# Substitutions in a minibinder against a Paenibacillus GIY-YIG protein

The starting design is a 94-residue minibinder that rests its third and fourth helices against a GIY-YIG domain-containing protein from Paenibacillus. All structures here are predicted, and each binding outcome is computed from them rather than measured.

Target: MDKSRRAELIAQYKEMKPQMGVYMLKCVPSGRIYLGFTQDMKSMLNRHQFMLKSGLHKCKELQREWNEYGESQFEVKVVDTLAYDKDESKTDYTEDLELLRDIWKDKLENVEMI

Starting design: SLEELIRDFAPIVAKVKKSSDDELMEKLFDRFADFEKNPTEESLEKLQEALKEAYENLDSFSEEEREFIEEMADFISKVLKEMRELKKKKKKSQ

Computed backbone of the complex, before any changes:
């Protein structure tokens, strides 16, 4: 790959903005909801799935239910999204996402935050 | 069975090993070989740790290597299920 094409691909990648928001993994048999937030939805959900498949997830109760019931018994979904600010200099959305997650936590029952 | 899972996955490992020259991938292949020869909880834990390290460096790998890392996670998921079933059989036979 020549340097000109590489630079073009990097510029296209930098213009992409990952979806950010609140997500859940729900264990259907138990009804337990594992609620999280992220600035990069695809990356975060991939990491959860990878860690759960490999037996390495830090949330012990989630790992236990995953092992017991299996991936097919889990419902994974984006619960809500957060739009990027018009001010492009704002890059840290942690406080906004925590607030959004807490709003959803208050609406849901049987919730563990991850 | 555990033996069938290892037998079915070993050709996939061998294929990727021929096309990979990365140190973290070599560590992963070595830990799989150890597990294949002696499938214990200890050898599985060492394989899991190598897999975690590879995942933490995912951006440095080819698409084929990234796909393999995901396939290894799937393999481990099935192995964990089989090992739980073996523990249940031991407990039942006591």

Binder residues L51, Y55, I69 and A73 gather around target F50, and Y55 also lies against target R47 and M51. Binder Q48 hydrogen-bonds to the backbone of target S54 and joins binder K52 against target L56. On helix 4, D74 and S77 engage target K53, I76 meets target S54, and R84 reaches target N67.

Each trial is compared with the parent, the best design up to that point.

## S to A at position 77

If I introduce S to A at position 77, does predicted binding go down? Yes, it drops sharply.

Binder S77 rests against target K53, and their backbones share a hydrogen bond. With alanine, the binder has no reliable placement. Alanine lacks the hydroxyl but has the same backbone groups, so the contacts leave this drop unexplained.

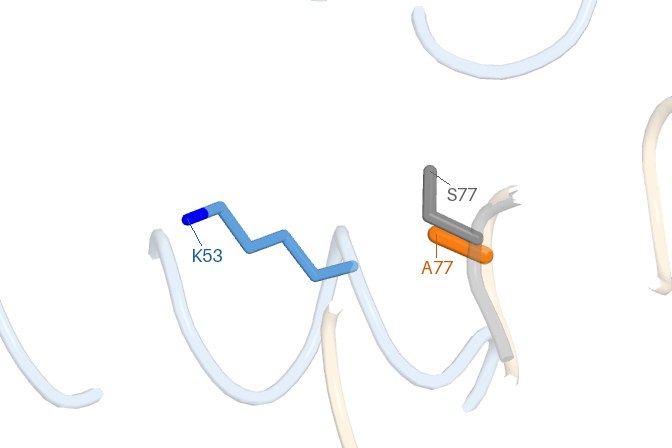
S to A at position 77, overlaid on the parent's pose, with the old side chain gray, the new one orange and target K53 blue. Each close-up shows one of several predicted models, with close polar atoms joined by dashes; the text follows the consensus of the predictions, so the two can differ.

## S to G at position 77

Does the variant with S to G at position 77 represent an improvement? No; predicted binding is about the same, and the parent stays.

Glycine only grazes target K53 and loses the backbone hydrogen bond, while binder E70 gains a salt bridge to that lysine. The gain may offset the loss.

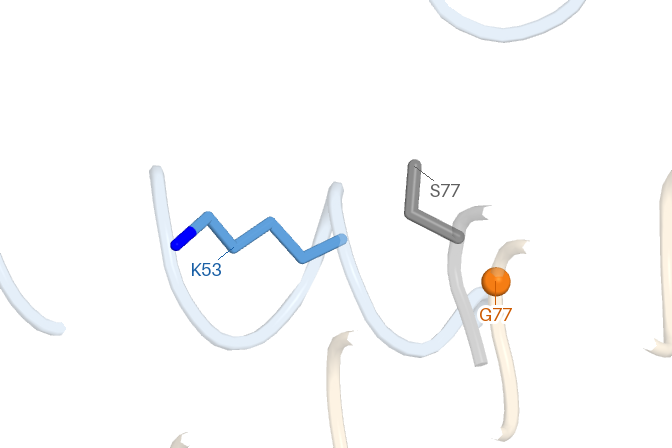
S to G at position 77, beside target K53.

## Y to L at position 55

What happens to binding with Y to L at position 55? It is predicted to go down.

On helix 3, the tyrosine spans target R47, F50 and M51. The leucine variant cannot be placed with confidence. Leucine is hydrophobic too, but probably too short to cover the same surface as the ring.

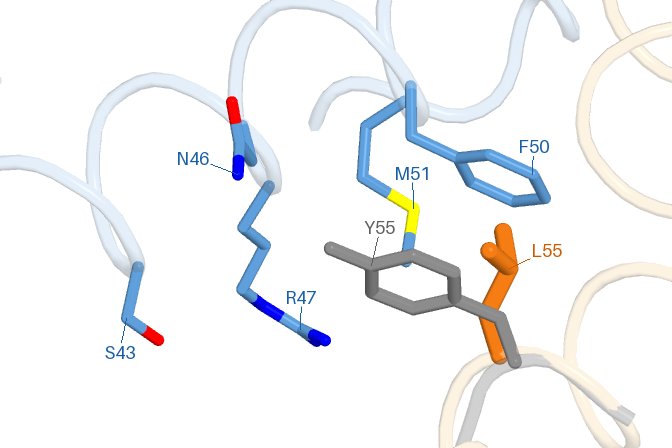
Y to L at position 55, overlaid on the parent's pose near target R47, F50 and M51.

## E to Q at position 70

So if I introduce E to Q at position 70, does predicted binding go down? No, it goes up greatly, and this variant becomes the parent.

Both residues only brush target F50 from helix 4, so the contacts do not explain the gain. Possibly a neutral amide is easier than a charged carboxylate to hold beside a hydrophobic patch.

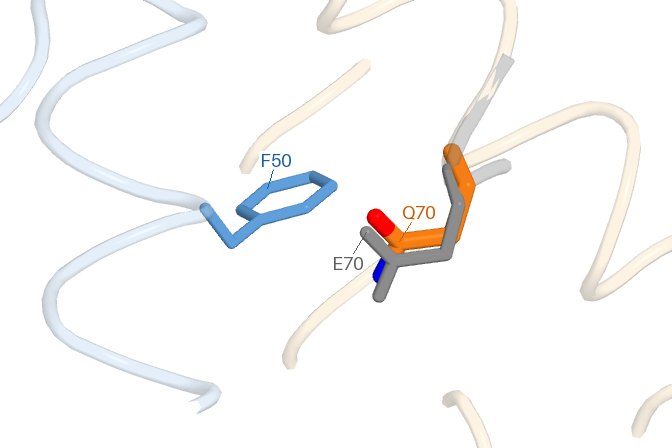
E to Q at position 70, beside target F50.

## Q to R at position 48

Does Q to R at position 48 improve binding to the target? No, the prediction is a large regression.

Binder Q48, on helix 3, hydrogen-bonds to the backbone of target S54 and leans on target L56. Arginine leaves the pose uncertain, perhaps because its longer, charged side chain cannot reproduce the amide's geometry.

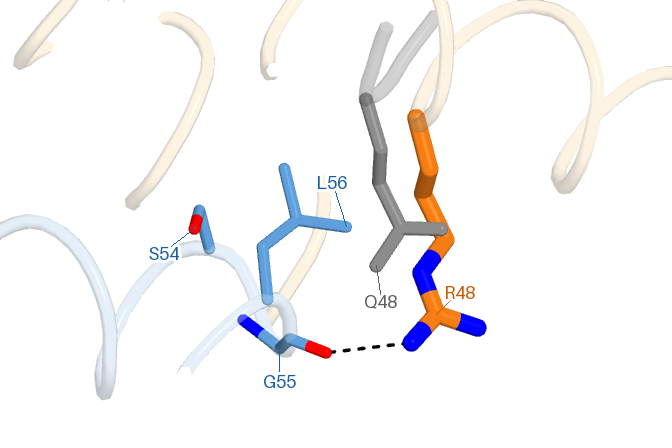
Q to R at position 48, with target S54, G55 and L56.

## I to D at position 76

What happens to binding with I to D at position 76? It is expected to fall steeply.

Binder I76 sits against target S54, and no dependable complex emerges with aspartate. A likely cost is moving a charge out of water into a spot that held a nonpolar side chain.

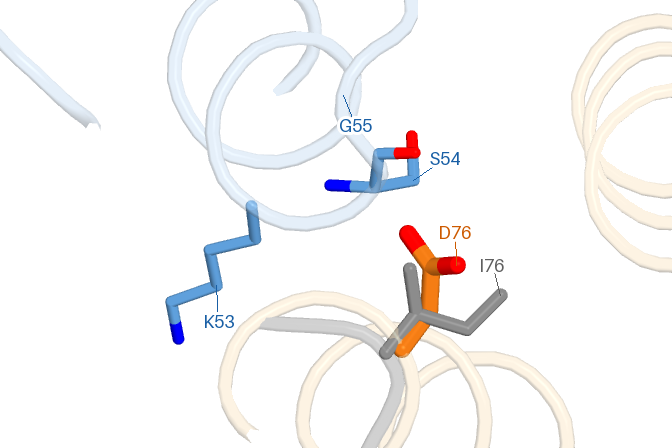
I to D at position 76, overlaid on the parent's pose near target K53, S54 and G55.

## Q to S at position 48 and L to M at position 51

If I introduce Q to S at position 48 and L to M at position 51, does predicted binding go down? Yes, it drops a long way.

The parent's Q48 meets target S54 and L56, and its L51 presses on target F50. The variant's placement is unreliable. Serine may be too short for the hydrogen bond, or flexible methionine may fit the ring less well; this trial cannot separate them.

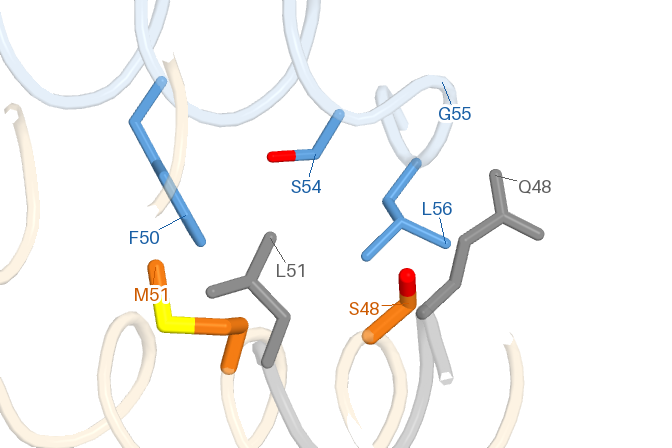
Q to S at position 48 and L to M at position 51, with target F50, S54, G55 and L56.

## Q to N at position 48

Is the variant with Q to N at position 48 an improvement? No, it is a major regression in modelled binding.

Asparagine keeps the amide but is one carbon shorter, and no convincing pose results. Together with the earlier substitutions here, this suggests that bonding to the backbone of target S54 takes glutamine's particular reach.

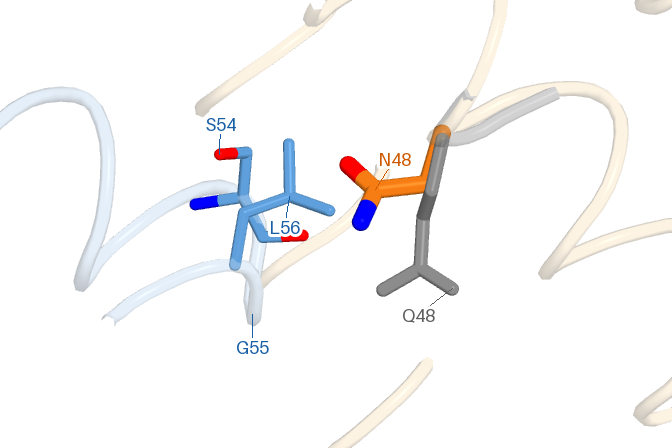
Q to N at position 48, overlaid on the parent's pose near target S54, G55 and L56.

## I to V at position 76 and S to A at position 77

What happens to binding with I to V at position 76 and S to A at position 77? It is predicted to fall sharply.

In the parent, these neighbours touch target S54 and K53 respectively; the variant has no trustworthy pose. The alanine alone causes a large drop in the starting design and may suffice here, leaving the smaller valine's effect unknown.

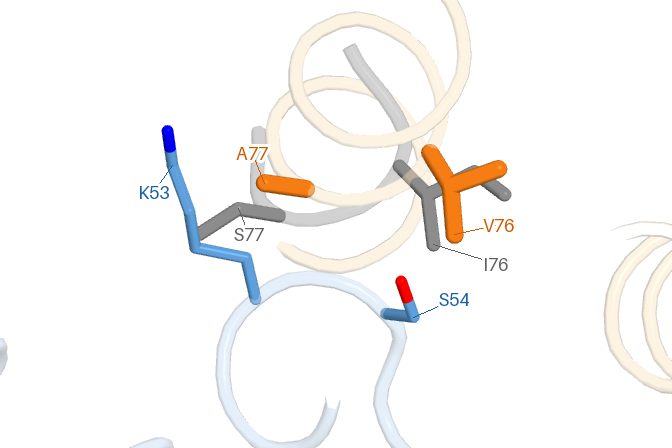
I to V at position 76 and S to A at position 77, with target K53 and S54.

## L to P at position 51

So if I introduce L to P at position 51, does computed binding go down? Yes, it drops heavily.

Binder L51 lies against target F50, and with proline the complex becomes uncertain. Proline offers less hydrophobic reach and lacks a backbone amide hydrogen, so it probably disturbs both this contact and helix 3.

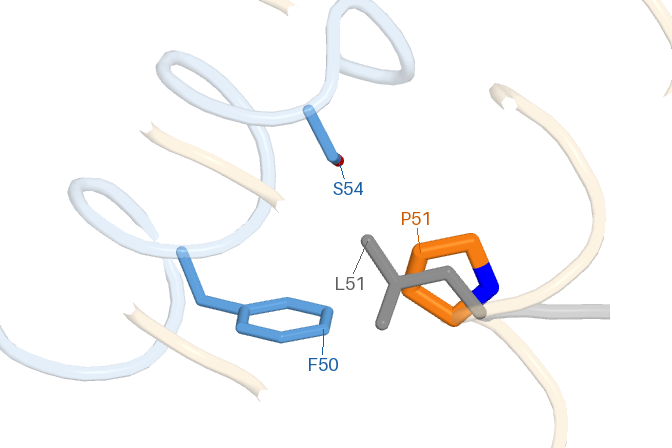
L to P at position 51, with target F50 and S54.

## E to D at position 56 and S to G at position 77

Does the variant with E to D at position 56 and S to G at position 77 represent an improvement? Yes, predicted binding improves, and both substitutions pass into the new parent.

On helix 3, the shorter D56 keeps the salt bridge that the parent's E56 makes with target R47. Binder G77 only skims target K53, while binder Q70 now hydrogen-bonds to that lysine and settles against target F50. Binder R84 loses its hydrogen bond to target N67, and binder K52 comes near the similarly charged target R47.

The new Q70 contacts may outweigh those costs. Glycine alone makes little difference earlier, but that parent lacks Q70, so neither substitution can take sole credit.

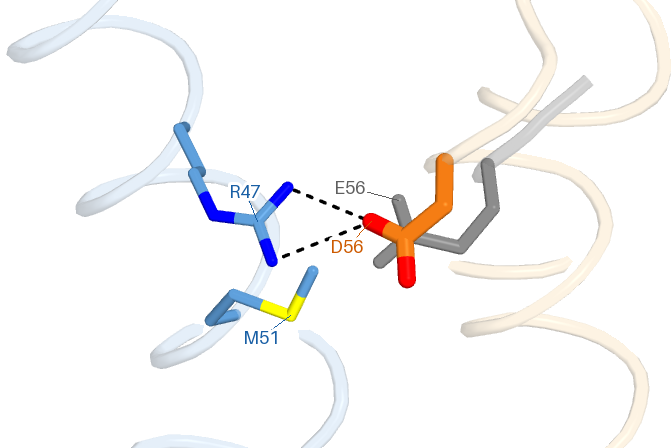
E to D at position 56, with target R47 and M51.

## D to E at position 8 and Q to F at position 70

What happens to binding with D to E at position 8 and Q to F at position 70? It is expected to go down.

Position 8, on helix 1, makes no lasting target contact either way. Binder F70 still meets target F50 but cannot hydrogen-bond to target K53, and binder D74 loses its salt bridge to that lysine. These losses point toward position 70, though the trial does not isolate it.

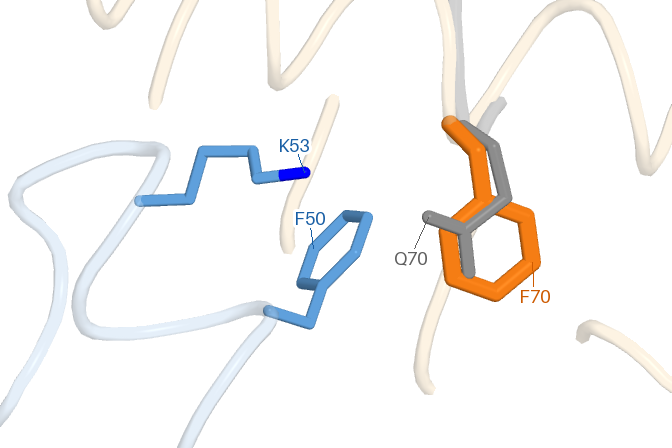
Q to F at position 70, with target F50 and K53.

## Y to E at position 55 and I to D at position 76

If I introduce Y to E at position 55 and I to D at position 76, does predicted binding go down? Yes, it drops steeply.

Carboxylates replace both the ring covering target R47, F50 and M51 and the isoleucine against target S54, and no reliable pose remains. Lost nonpolar packing is a plausible cause. The aspartate is already very costly alone, so glutamate's share is unclear.

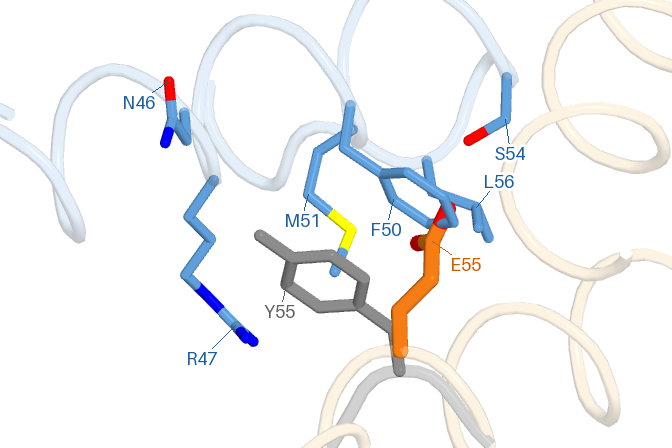
Y to E at position 55, overlaid on the parent's pose near target R47, F50 and M51.

## L to Y at position 51 and I to L at position 69

Do L to Y at position 51 and I to L at position 69 improve binding? No, the computed result is a large regression.

Both parent residues contact target F50, from helices 3 and 4, whereas the variant's position is in doubt. Tyrosine may crowd the site, or leucine's different branching may spoil the fit, or both.

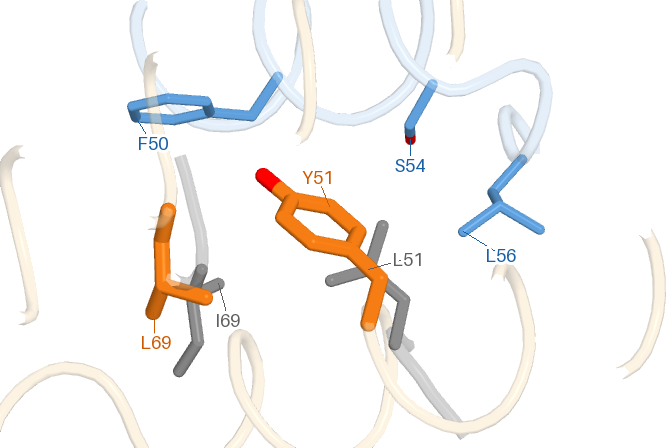
L to Y at position 51 and I to L at position 69, with target F50, S54 and L56.

## L to T at position 80

What happens to binding with L to T at position 80? It is predicted to fall a long way.

Binder L80 only grazes target S54 and G55, yet the threonine variant cannot be placed reliably. Such light contacts hardly explain this. Smaller, polar and less suited to helices, threonine may unsettle helix 4.

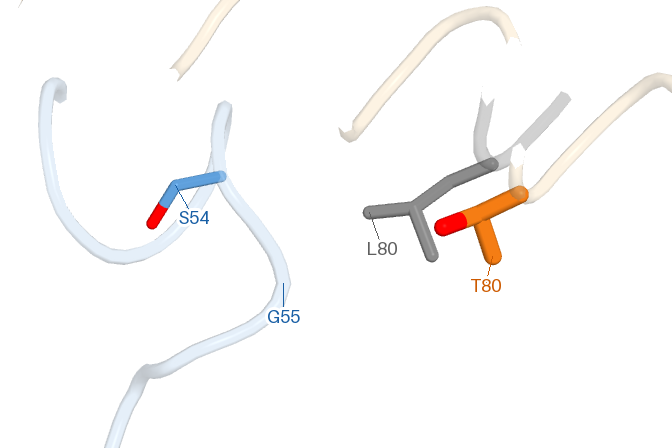
L to T at position 80, with target S54 and G55.

## I to N at position 76

So if I introduce I to N at position 76, does modelled binding go down? Yes, it drops sharply.

Asparagine trades packing against target S54 for a hydrogen bond to its backbone, and the binder shifts. Binder Q48 loses its own bond to that backbone, and binder Y55 leaves target M51 and bonds to the backbone of target N46. The backbone of binder F61 gains a hydrogen bond to target R6. Binder K52 moves away from target R47, but binder R66 approaches target R6, another pair of positive charges. The new bonds apparently cannot replace the original fit.

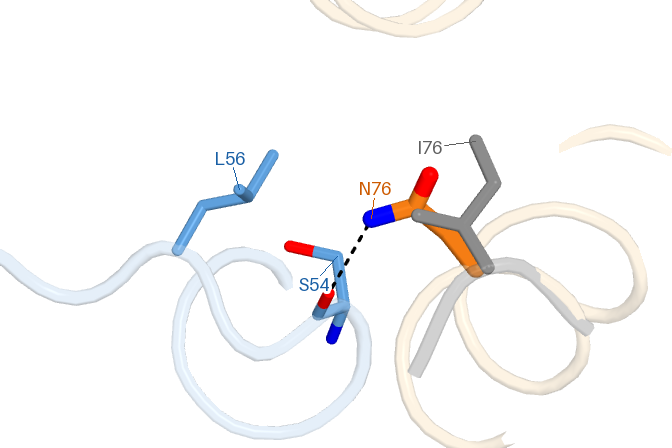
I to N at position 76, with the parent overlaid on the variant's pose near target S54 and L56.

## The resulting design

The best design overall carries E to D at position 56, E to Q at position 70 and S to G at position 77. Its predicted binding is far better than the starting design's, and its interface is modelled with confidence.

Final design: SLEELIRDFAPIVAKVKKSSDDELMEKLFDRFADFEKNPTEESLEKLQEALKEAYDNLDSFSEEEREFIQEMADFIGKVLKEMRELKKKKKKSQ

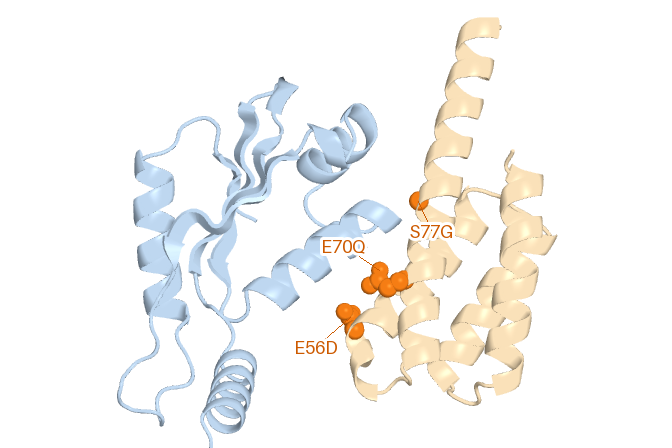
The whole final complex, with the target pale blue, the binder pale orange and side chains that differ from the start as orange spheres.

## What this target wants from a binder

The predictions favor a hydrophobic cradle for target F50, built from binder L51, I69, A73 and the broad ring of Y55. Near target S54, they favor a full-length glutamine at binder position 48, with nonpolar I76 and L80 alongside.

Around this core, they favor polar partners for the target's positive charges: a neutral amide at binder position 70 and an acid at 74 for target K53, and an acid at 56 for target R47. Binder position 77 accepts serine or glycine, with glycine and D56 together in the best design.

They argue against alanine at binder position 77, changing the reach of 48, removing the ring at 55, proline at 51, and polar or charged side chains at 76 or 80. Extra hydrogen bonds are not expected to help if they displace the packing and bonds already in place.